A tryptophan on a loop of the target offers its broad ring to the binder, in a site otherwise rich in acidic side chains. The target is an archaeal protein containing a kanamycin nucleotidyltransferase C-terminal domain, and its partner is a 64-residue minibinder. All structures and changes in binding here are predictions, not measurements.

Target sequence: MSVHLGRFTHEQRIEIANRLCKLILEKHRERVLAVCVYGSTAKKLDRPYSDLEMFVVVRDGDEIPMKRYLYRGLVVGIEYPLESKLLKAASKLDWSWHWEADGYRNRIVLFERDSWLSRLDQAVAVAEKESNTEAVHSSAMNLTEEMTVFQNTLLTDDPLVLKSRGVSLAQAAGDLVLLLNRRFVITTSWFWKQVFECTTRPVDLQEIVEVLMGVRPSSREQLRRSADKLYSEMMEIVAASGVSLEARDLIV

Starting design: MLFPLIRVLQRLVRQNGGVVRVREKGVTLDVTAAGLDDKTWSKVDAILDAMRKYVNVEFRKRRR

Folding the sequences together gives this model.
């Protein structure tokens, strides 16, 4: 029998999720604190080929292996975070927050014990009140490192590497823009839409990104100018936010 | 959440010309990657650390 991807409706994913919830409760019983759908399905942004993503909060103890597999052409993922680890992760605004935060907030609850998810909501509220300074610093350092790699790549004549590094540089800028604006990714396909909707960003960001990612054809000199403009303007914004990467003295 | 971070890891490696394999070995994710430069390896390490908020991760670099 050939393995292939199927096309599914939202209702079909929810039906499978409910069947999985019953099986999860039968297998893990009192360890289960909550069973949730997250990701695109939880927000009705799922498309025919979208996966089904679930998280199952379990009482602290032995870890339960995550599951990731193909069921009748549907990619299914089930993670089993320990309650204390999930609460700790959800309470922090760090450099990867913009990728992680949606799942803490946007979910379909299939099962909940003793209103446990109110604890997750409290952890989320802690993160919402945190300064983004540390996250911005880390992300700005990442952008700086990508810029150094891009500048070195411009000194060599390797067009495949240059295209790859343009994509990487643009991605680093997008990550930083989201963190500067305290915005998280709703669904992966909306990443650039969400970046361009941010108000605190370089004015010509979309044009710059299109040049760096090769969507807009450009010369090597256009690439250089776009990268220089991006980095300069991003670092001005970072400085205006109160974050500096600079050291007064050499540090060991 | 863990699955978005796995996708971020896979995208980073592939966009930089590398290969990555993520396998479930019981309660541990076994991650193998190859074909990246030193700065990209540092980013891989950072994502793996973020994933470790949710799951045990073992990581191996490989030559192509």
């Amino acid at each position: 029998m050939s393995v292939h991807l199927g096309r599914f409706t939202h209702e079909q994913r929810i039906e499978i999720a409910n069947r999985l919830c019953k099986l999860i409760l039968e297998k893990h019983r009192e360890r289960v604190l909550a069973v949730c759908v997250y990701g695109s399905t939880a927000k009705k942004l799922d498309r025919p080929y979208s996966d089904l993503e679930m998280f199952v909060v379990v009482r602290d103890g032995d870890e339960i292996p995550m599951k990731r597999y193909l069921y009748r052409g549907l990619v299914v993922g089930i993670e089993y975070p320990l309650e204390s680890k999930l609460l700790k992760a959800a309470s922090k605004l760090d450099w990867s927050w913009h990728w992680e935060a949606d799942g803490y907030r946007n979910r379909i609850v299939l099962f909940e014990r003793d209103s446990w998810l109110s604890r997750l909501d409290q952890a989320v509220a802690v993160a919402e009140k945190e300064s983004n300074t540390e996250a911005v610093h880390s992300s700005a350092m990442n952008l700086t490192e990508e810029m150094t790699v891009f500048q070195n790549t411009l000194l060599t004549d390797d067009p495949l590497v240059l295209k790859s590094r343009g994509v990487s540089l643009a991605q680093a800028a997008g990550d930083l823009v989201l963190l500067l604006n305290r915005r998280f990714v709703i669904t992966t396909s909306w990443f650039w839409k969400q970046v361009f909707e941010c108000t605190t960003r370089p004015v010509d960001l979309q044009e710059i990104v299109e040049v760096l990612m090769g969507v807009r054809p450009s010369s090597r000199e256009q690439l250089r100018r776009s990268a220089d403009k991006l980095y300069s303007e991003m670092m001005e914004i970072v400085a205006a936010s109160g974050v500096s990467l600079e050291a007064r003295d050499l540090i060991v | 959440m863990l699955f978005p971070l796995i996708r971020v890891l896979q995208r980073l490696v592939r966009q930089n010309g590398g290969v990555v394999r993520v396998r479930e070995k019981g309660v541990t994710l076994d991650v193998t990657a190859a074909g990246l430069d030193d700065k990209t390896w540092s980013k891989v390490d950072a994502i793996l650390d973020a994933m470790r908020k949710y799951v045990n991760v073992e990581f191996r670099k490989r030559r192509r």

That tryptophan, Trp95, lies against the binder's second helix. The first helix runs from target Tyr38 and Glu79 toward Ser164 and Arg165. Each round makes several swaps in the template, meaning the best design so far. Swapped residues always belong to the binder, and their contact partners to the target.

Round 1 tries Gln10Glu/Leu12Tyr/Gln15Val, all in the first helix. Gln10 and Leu12 have no lasting contacts, while Gln15 rests against Val167 and makes a backbone hydrogen bond to Ser164. The variant comes out ahead in the prediction and becomes the template. Glu10 forms a salt bridge with Arg68, replacing one from binder Glu24. Tyr12 hydrogen-bonds to Glu146, and Val15 keeps the glutamine's contacts. The new polar pairings may explain the gain, though no swap is tested alone.

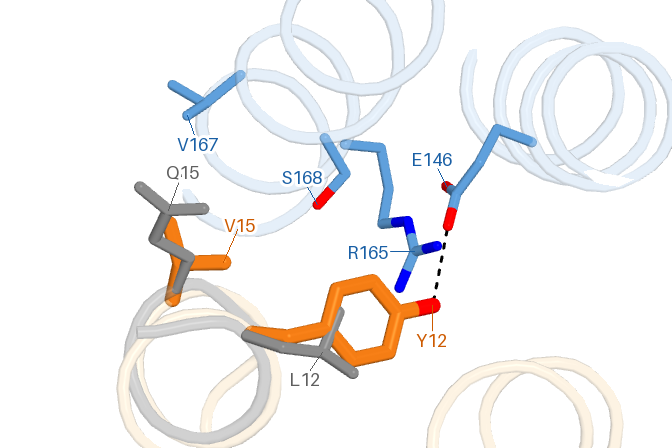
Gln15Val and Leu12Tyr near target Glu146, Arg165 and Val167, with old side chains gray, new ones orange and target residues blue. Each close-up shows one of several predicted models, with close polar atoms joined by dashes; the discussion ignores those that don't recur across predictions.

Round 2 makes Val22Thr/Ile47Val/Tyr54Phe. Val22, on the first strand, grazes Arg68. In the second helix, Ile47 leans on Trp95, and Tyr54 touches Ala89 and hydrogen-bonds to Glu100 and Tyr104. The result is far inferior by the score, so the template stays. No reliable pose emerges. Phenylalanine lacks the hydroxyl for those hydrogen bonds and valine offers the tryptophan less surface, so either loss could matter.

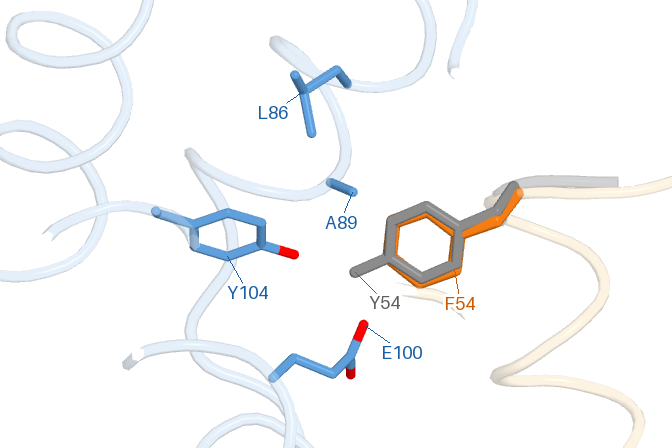
Tyr54Phe overlaid on the template's pose, beside target Ala89, Glu100 and Tyr104.

Round 3 alters the first helix with Leu5Gly/Arg7Lys/Val15Glu. Leu5 lies against Glu100, Arg7 forms salt bridges with Asp51 and Glu53, and Val15 meets Ser164 and Val167. The set is predicted to diminish binding sharply and is dropped. The binder cannot be placed with confidence, but glycine plausibly loosens the helix while removing a packing side chain. Lysine may also span neighboring acids less well than arginine.

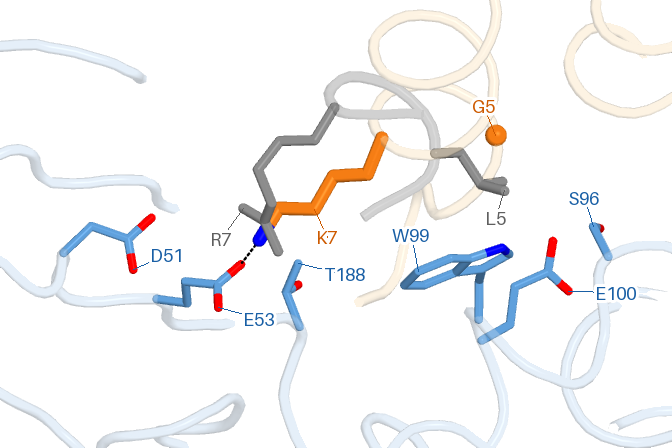
Arg7Lys and Leu5Gly with target Asp51, Glu53, Trp99 and Glu100.

Round 4 tests Leu2Trp/Leu5Ile/Glu10Phe/Tyr12Lys in the same helix. Leu2 bonds through its backbone to Glu79, Leu5 touches Glu100, Glu10 pairs with Arg68, and Tyr12 bonds to Glu146. This variant falls far behind the template in the prediction. Its placement is uncertain. Phenylalanine cannot keep the salt bridge, and tryptophan may crowd the start of the helix.

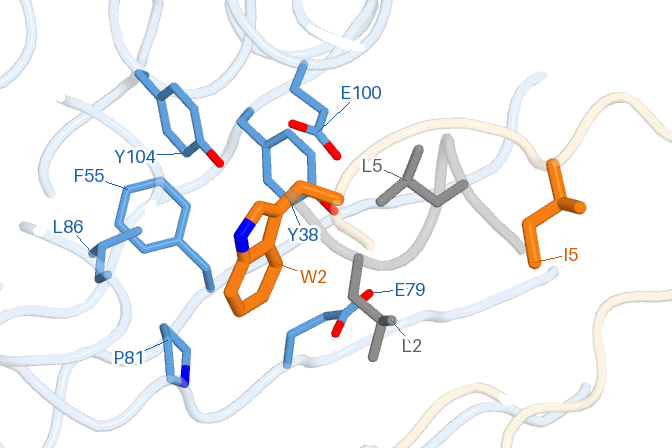
Leu2Trp and Leu5Ile among target Tyr38, Glu79, Glu100 and Tyr104.

Round 5 brings Pro4Leu/Gly26Ile/Ile47Trp. Pro4 sits against Tyr38 early in the first helix, Gly26 brushes Pro65 from a loop, and Ile47 contacts Trp95. By the score, the variant is much inferior and is set aside. There is no dependable pose to inspect. Every swap adds bulk, so crowding is a reasonable guess, and the loop may also need glycine's flexibility.

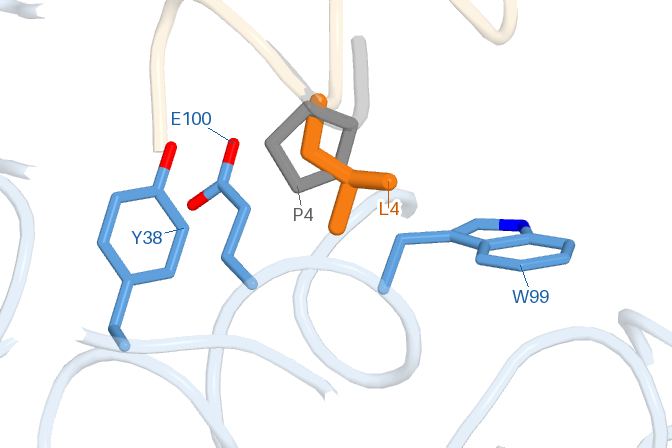
Pro4Leu beside target Tyr38, Trp99 and Glu100.

Round 6 introduces Ala33Val/Lys39Phe/Asn56Ser. Ala33, on the second strand, has no regular partner. Lys39, in the second helix, touches Val149, and loop residue Asn56 only skims Glu63 and Lys85. Predicted binding is essentially unchanged, and the template is kept. Val33 still finds no partner, Phe39 touches Val149, and Ser56 hydrogen-bonds to Glu63. Binder Thr40 loses its bond to Arg165, which may offset that addition.

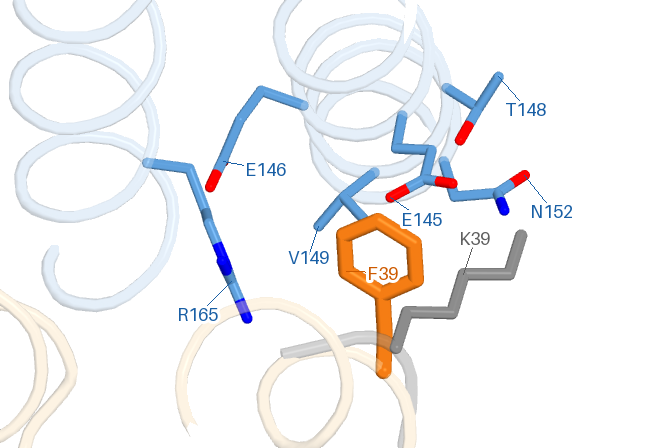
Lys39Phe near target Glu145, Glu146, Val149 and Arg165.

Round 7 combines Lys39Phe/Ala46Arg/Asn56Ser. Lys39 and Asn56 start as before, and Ala46 meets Trp95 from the second helix. The combination is predicted to boost binding, and all three swaps enter the template. Arg46 lies along Trp95 and hydrogen-bonds to Ser138 and Asn142. Phe39 now reaches Glu145, Glu146 and Arg165 as well as Val149, Ser56 again bonds to Glu63, and binder Lys43 gains a salt bridge to Glu145.

Since the other two swaps made no net difference alongside Ala33Val, Arg46 is the likeliest contributor, perhaps in concert with them. Arginine suits this spot because its long stem can cover a ring while its tip reaches polar groups beyond.

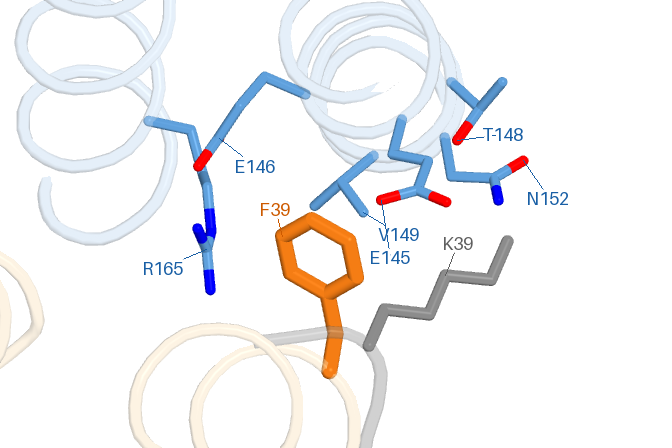
Lys39Phe with target Glu145, Glu146, Thr148, Val149 and Arg165.

Round 8 applies Val8Phe/Phe39Asn/Arg46Leu/Lys53Gln. Val8 touches Trp99 from the first helix, and Phe39 and Arg46 hold the contacts just described. Lys53, late in the second helix, pairs with Asp94 and Glu100 and bonds to Ser96. The prediction puts this design far behind, and it is discarded. Phe8 contacts Trp95 instead, Asn39 keeps only Val149, Leu46 keeps only Trp95, and Gln53 rests on Ala89. Nonpolar contact apparently fails to replace the lost salt bridges and hydrogen bonds.

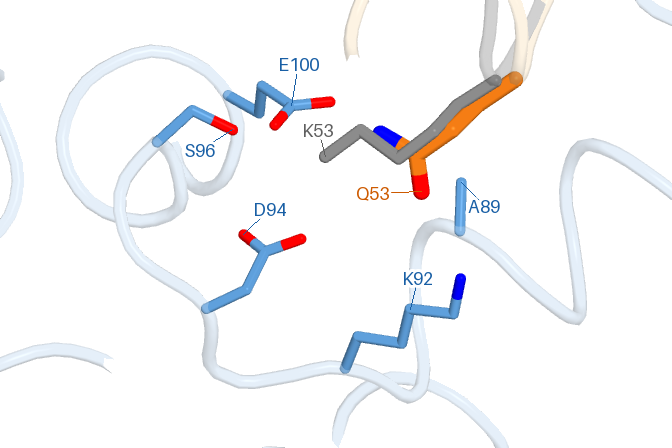
Lys53Gln among target Ala89, Asp94, Ser96 and Glu100.

Round 9 examines Phe3Ser/Ala50Ser/Tyr54His. Phe3, in the first helix, nestles against Met66, Arg68, Gly77, Ile78 and Glu79. Ala50 touches Trp95, and Tyr54 bonds to Glu100 and Tyr104. The variant is inferior by the score and is not kept. Ser3 hydrogen-bonds to Glu53, Ser50 to Trp95 and His54 to Glu100, but the packing at all three positions disappears. Those bonds seem a poor exchange for the surface that the old side chains covered.

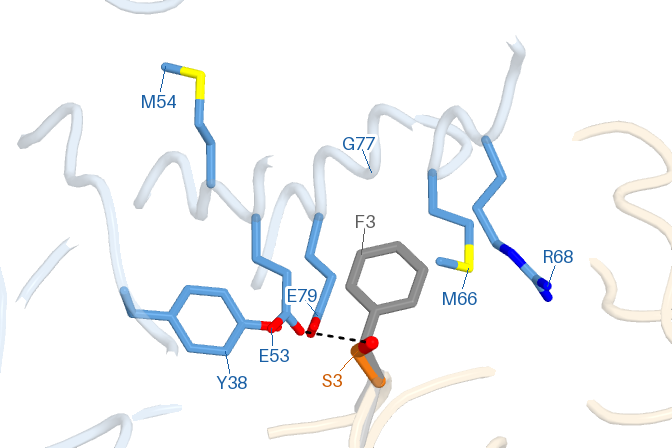
Phe3Ser with target Glu53, Met66, Arg68, Gly77 and Glu79.

Round 10 makes Asn16Gln/Trp41Tyr/Val55Pro/Arg62Glu. Asn16 bonds to Ser168 from the first helix, and Val55 lightly touches Glu63 from a loop. Trp41, in the second helix, and Arg62, on the third strand, have no stable contacts. This design is superior by the score and takes over as the template. Gln16 keeps Ser168 and adds packing and hydrogen bonds with Ser164 and Arg165, while the other three positions gain no contacts. Glutamine's extra reach is a plausible cause, although effects of the others on the fold cannot be excluded.

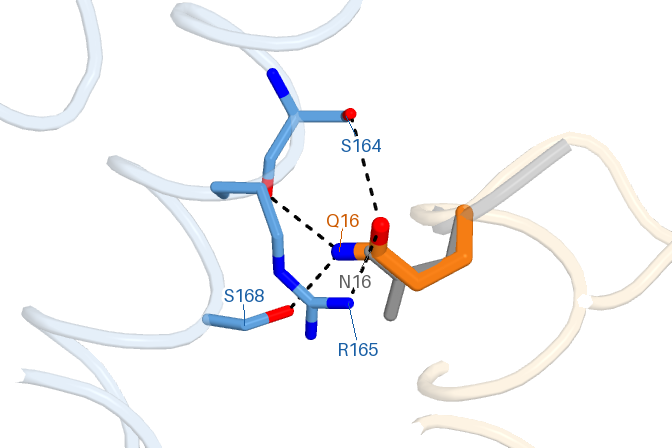
Asn16Gln beside target Ser164, Arg165 and Ser168.

Round 11 tries Tyr12Thr/Arg46Leu/Tyr54Lys. Tyr12 now bonds to both Glu146 and Arg165, Arg46 engages Trp95, Ser138 and Asn142, and Tyr54 meets Ala89, Glu100 and Tyr104. Binding is predicted to diminish greatly, leaving the template in place. No trustworthy pose results. Threonine probably falls short of tyrosine's partners, leucine has no polar tip, and lysine, though opposite in charge to Glu100, cannot reproduce a ring with a hydroxyl.

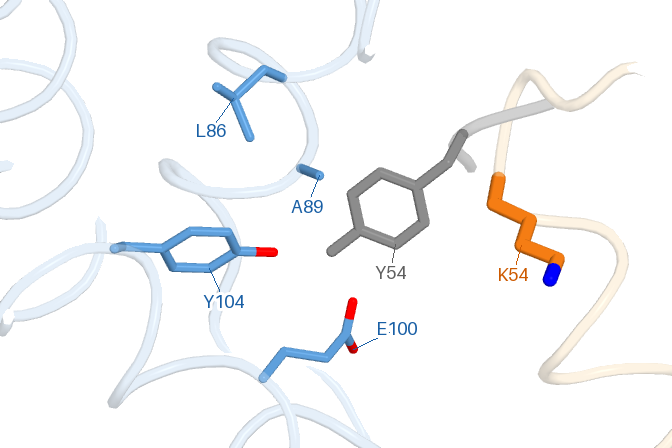
Tyr54Lys overlaid on the template's pose, near target Leu86, Ala89, Glu100 and Tyr104.

Round 12 tests Met1Gln/Glu10Asp/Lys53Ser. At the binder's amino terminus, Met1 sits among Tyr38, Phe55, Glu79, Leu86, Gly103 and Tyr104. Glu10 pairs with Arg68, and Lys53 with Asp94 and Glu100. The variant comes out far behind in the prediction and is dropped. Its contacts cannot be read reliably. A polar amide may suit methionine's largely nonpolar pocket poorly, while the shorter aspartate and uncharged serine could cost salt bridges.

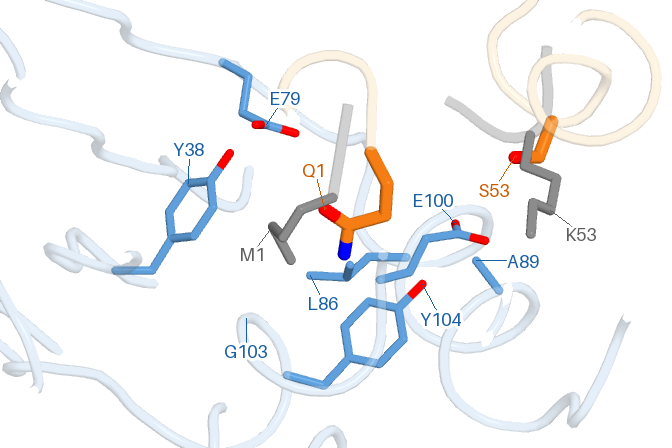
Met1Gln and Lys53Ser overlaid on the template's pose, with target Tyr38, Leu86, Glu100 and Tyr104.

Round 13 introduces Pro4Asp/Arg7Thr/Phe39Lys. Pro4 rests on Tyr38, Arg7 pairs with Glu53, and Phe39 covers the patch around Val149. The score marks the result as inferior, so the template holds. Asp4 lands close to the like-charged Glu53, Thr7 has no steady partner, and Lys39 retains only Val149. Adding an acid and removing a base near the same glutamate probably trades attraction for repulsion, and the reduced packing may add to the cost.

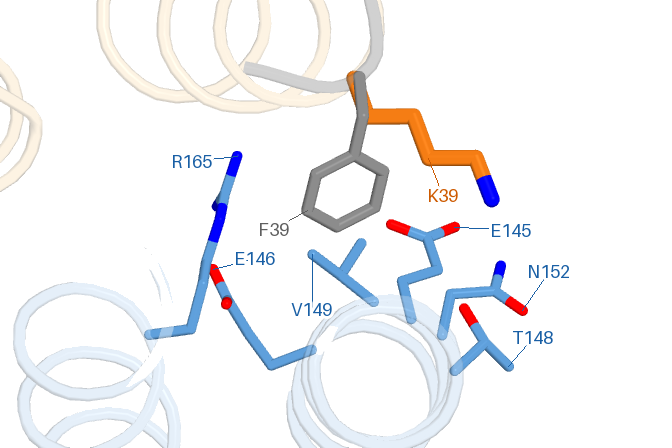
Phe39Lys near target Glu145, Glu146, Val149 and Arg165.

Round 14 applies Leu5Asp/Arg11Lys/Phe39Asn. In the first helix, Leu5 lies against Glu100 and Arg11 just reaches Thr188, while Phe39 covers its usual patch. These swaps are predicted to diminish binding severely, and none is retained. The pose is unresolved, but aspartate would put a negative charge beside Glu100, and asparagine would probably cover less surface, as in round 8.

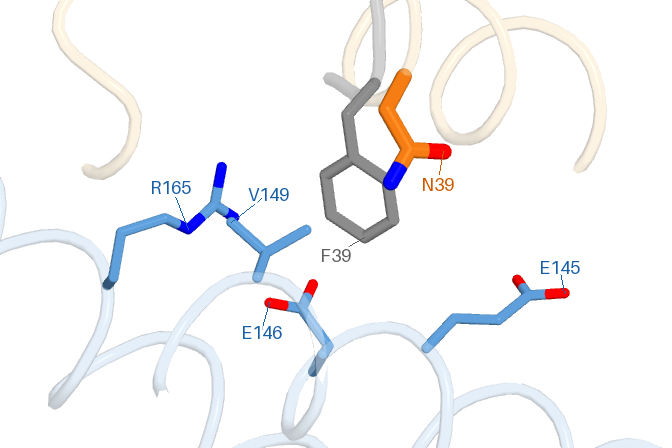
Phe39Asn overlaid on the template's pose, with target Glu145, Glu146, Val149 and Arg165.

Round 15 puts Leu2Tyr/Leu5Trp/Tyr12Phe into the first helix. Leu2 contacts Met66 and Glu79, Leu5 touches Glu100, and Tyr12 bonds to Glu146 and Arg165. The design is far inferior to the template by the score. Without a credible pose the cause is conjecture: the larger rings may not fit, and phenylalanine gives up the bonding hydroxyl.

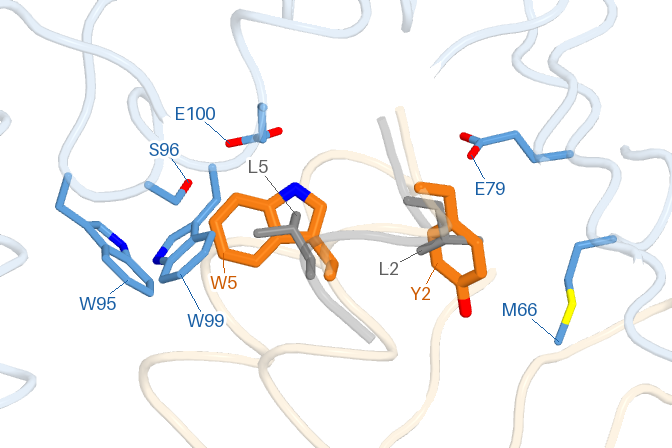
Leu2Tyr and Leu5Trp overlaid on the template's pose, near target Met66, Glu79, Trp99 and Glu100.

Round 16 makes Phe3Leu/Pro4Phe/Glu10Thr/Val27Lys. Phe3 fills the space by Met66 and Gly77, Pro4 meets Tyr38, Glu10 pairs with Arg68, and loop residue Val27 touches Glu63 and Pro65. In the prediction the variant trails far behind and is set aside. It has no well-defined placement. Reshaping adjacent packing residues while removing a salt bridge may unseat the first helix.

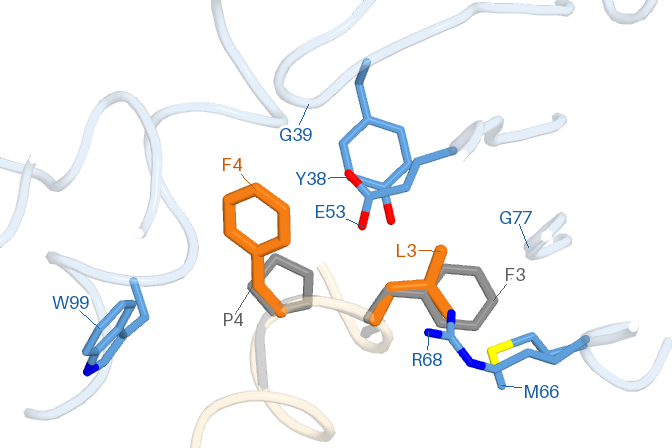
Phe3Leu and Pro4Phe among target Tyr38, Met66, Arg68 and Gly77.

The best design overall is the template from round 10, which comes out far ahead of the start in the prediction and has a confidently modelled interface. It carries Gln10Glu/Leu12Tyr/Gln15Val, Lys39Phe/Ala46Arg/Asn56Ser and Asn16Gln/Trp41Tyr/Val55Pro/Arg62Glu.

Final design: MLFPLIRVLERYVRVQGGVVRVREKGVTLDVTAAGLDDFTYSKVDRILDAMRKYPSVEFRKERR

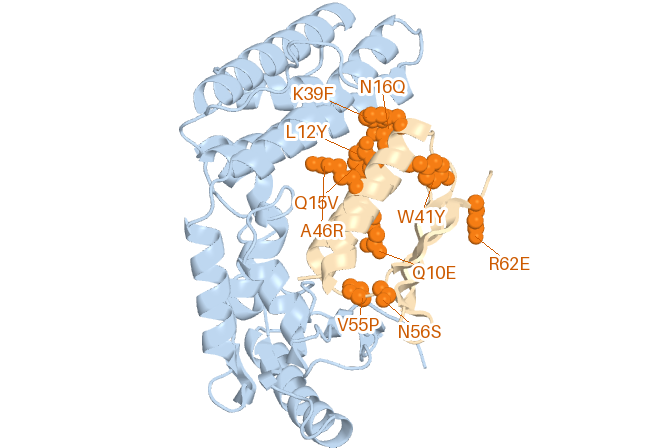
The whole final complex, with the target pale blue, the binder pale orange and side chains that differ from the start as orange spheres.

Because the swaps come in groups, the preferences of single positions remain inferences. The predictions favor a binder that begins with well-fitted nonpolar residues: Met1 in the pocket by target Phe55 and Leu86, Phe3 against Met66 and Gly77, Pro4 on Tyr38, and leucines at positions 2 and 5. Further along, they favor complementary charges, with Arg7 facing Glu53 and Glu10 facing Arg68, and long hydrogen-bonding side chains, Tyr12 and Gln16, around target Arg165.

On the binder's second helix, the predictions favor an aromatic ring at position 39 over target Val149, together with an arginine at 46 that covers Trp95 and reaches Ser138. Binder Lys53 and Tyr54 supply a positive charge and a hydroxyl to target Glu100. The changes to avoid, on this computed evidence, are acids near target Glu53 or Glu100, extra bulk at the start of the first helix, and swaps that strip interface residues of their rings, hydroxyls or paired charges.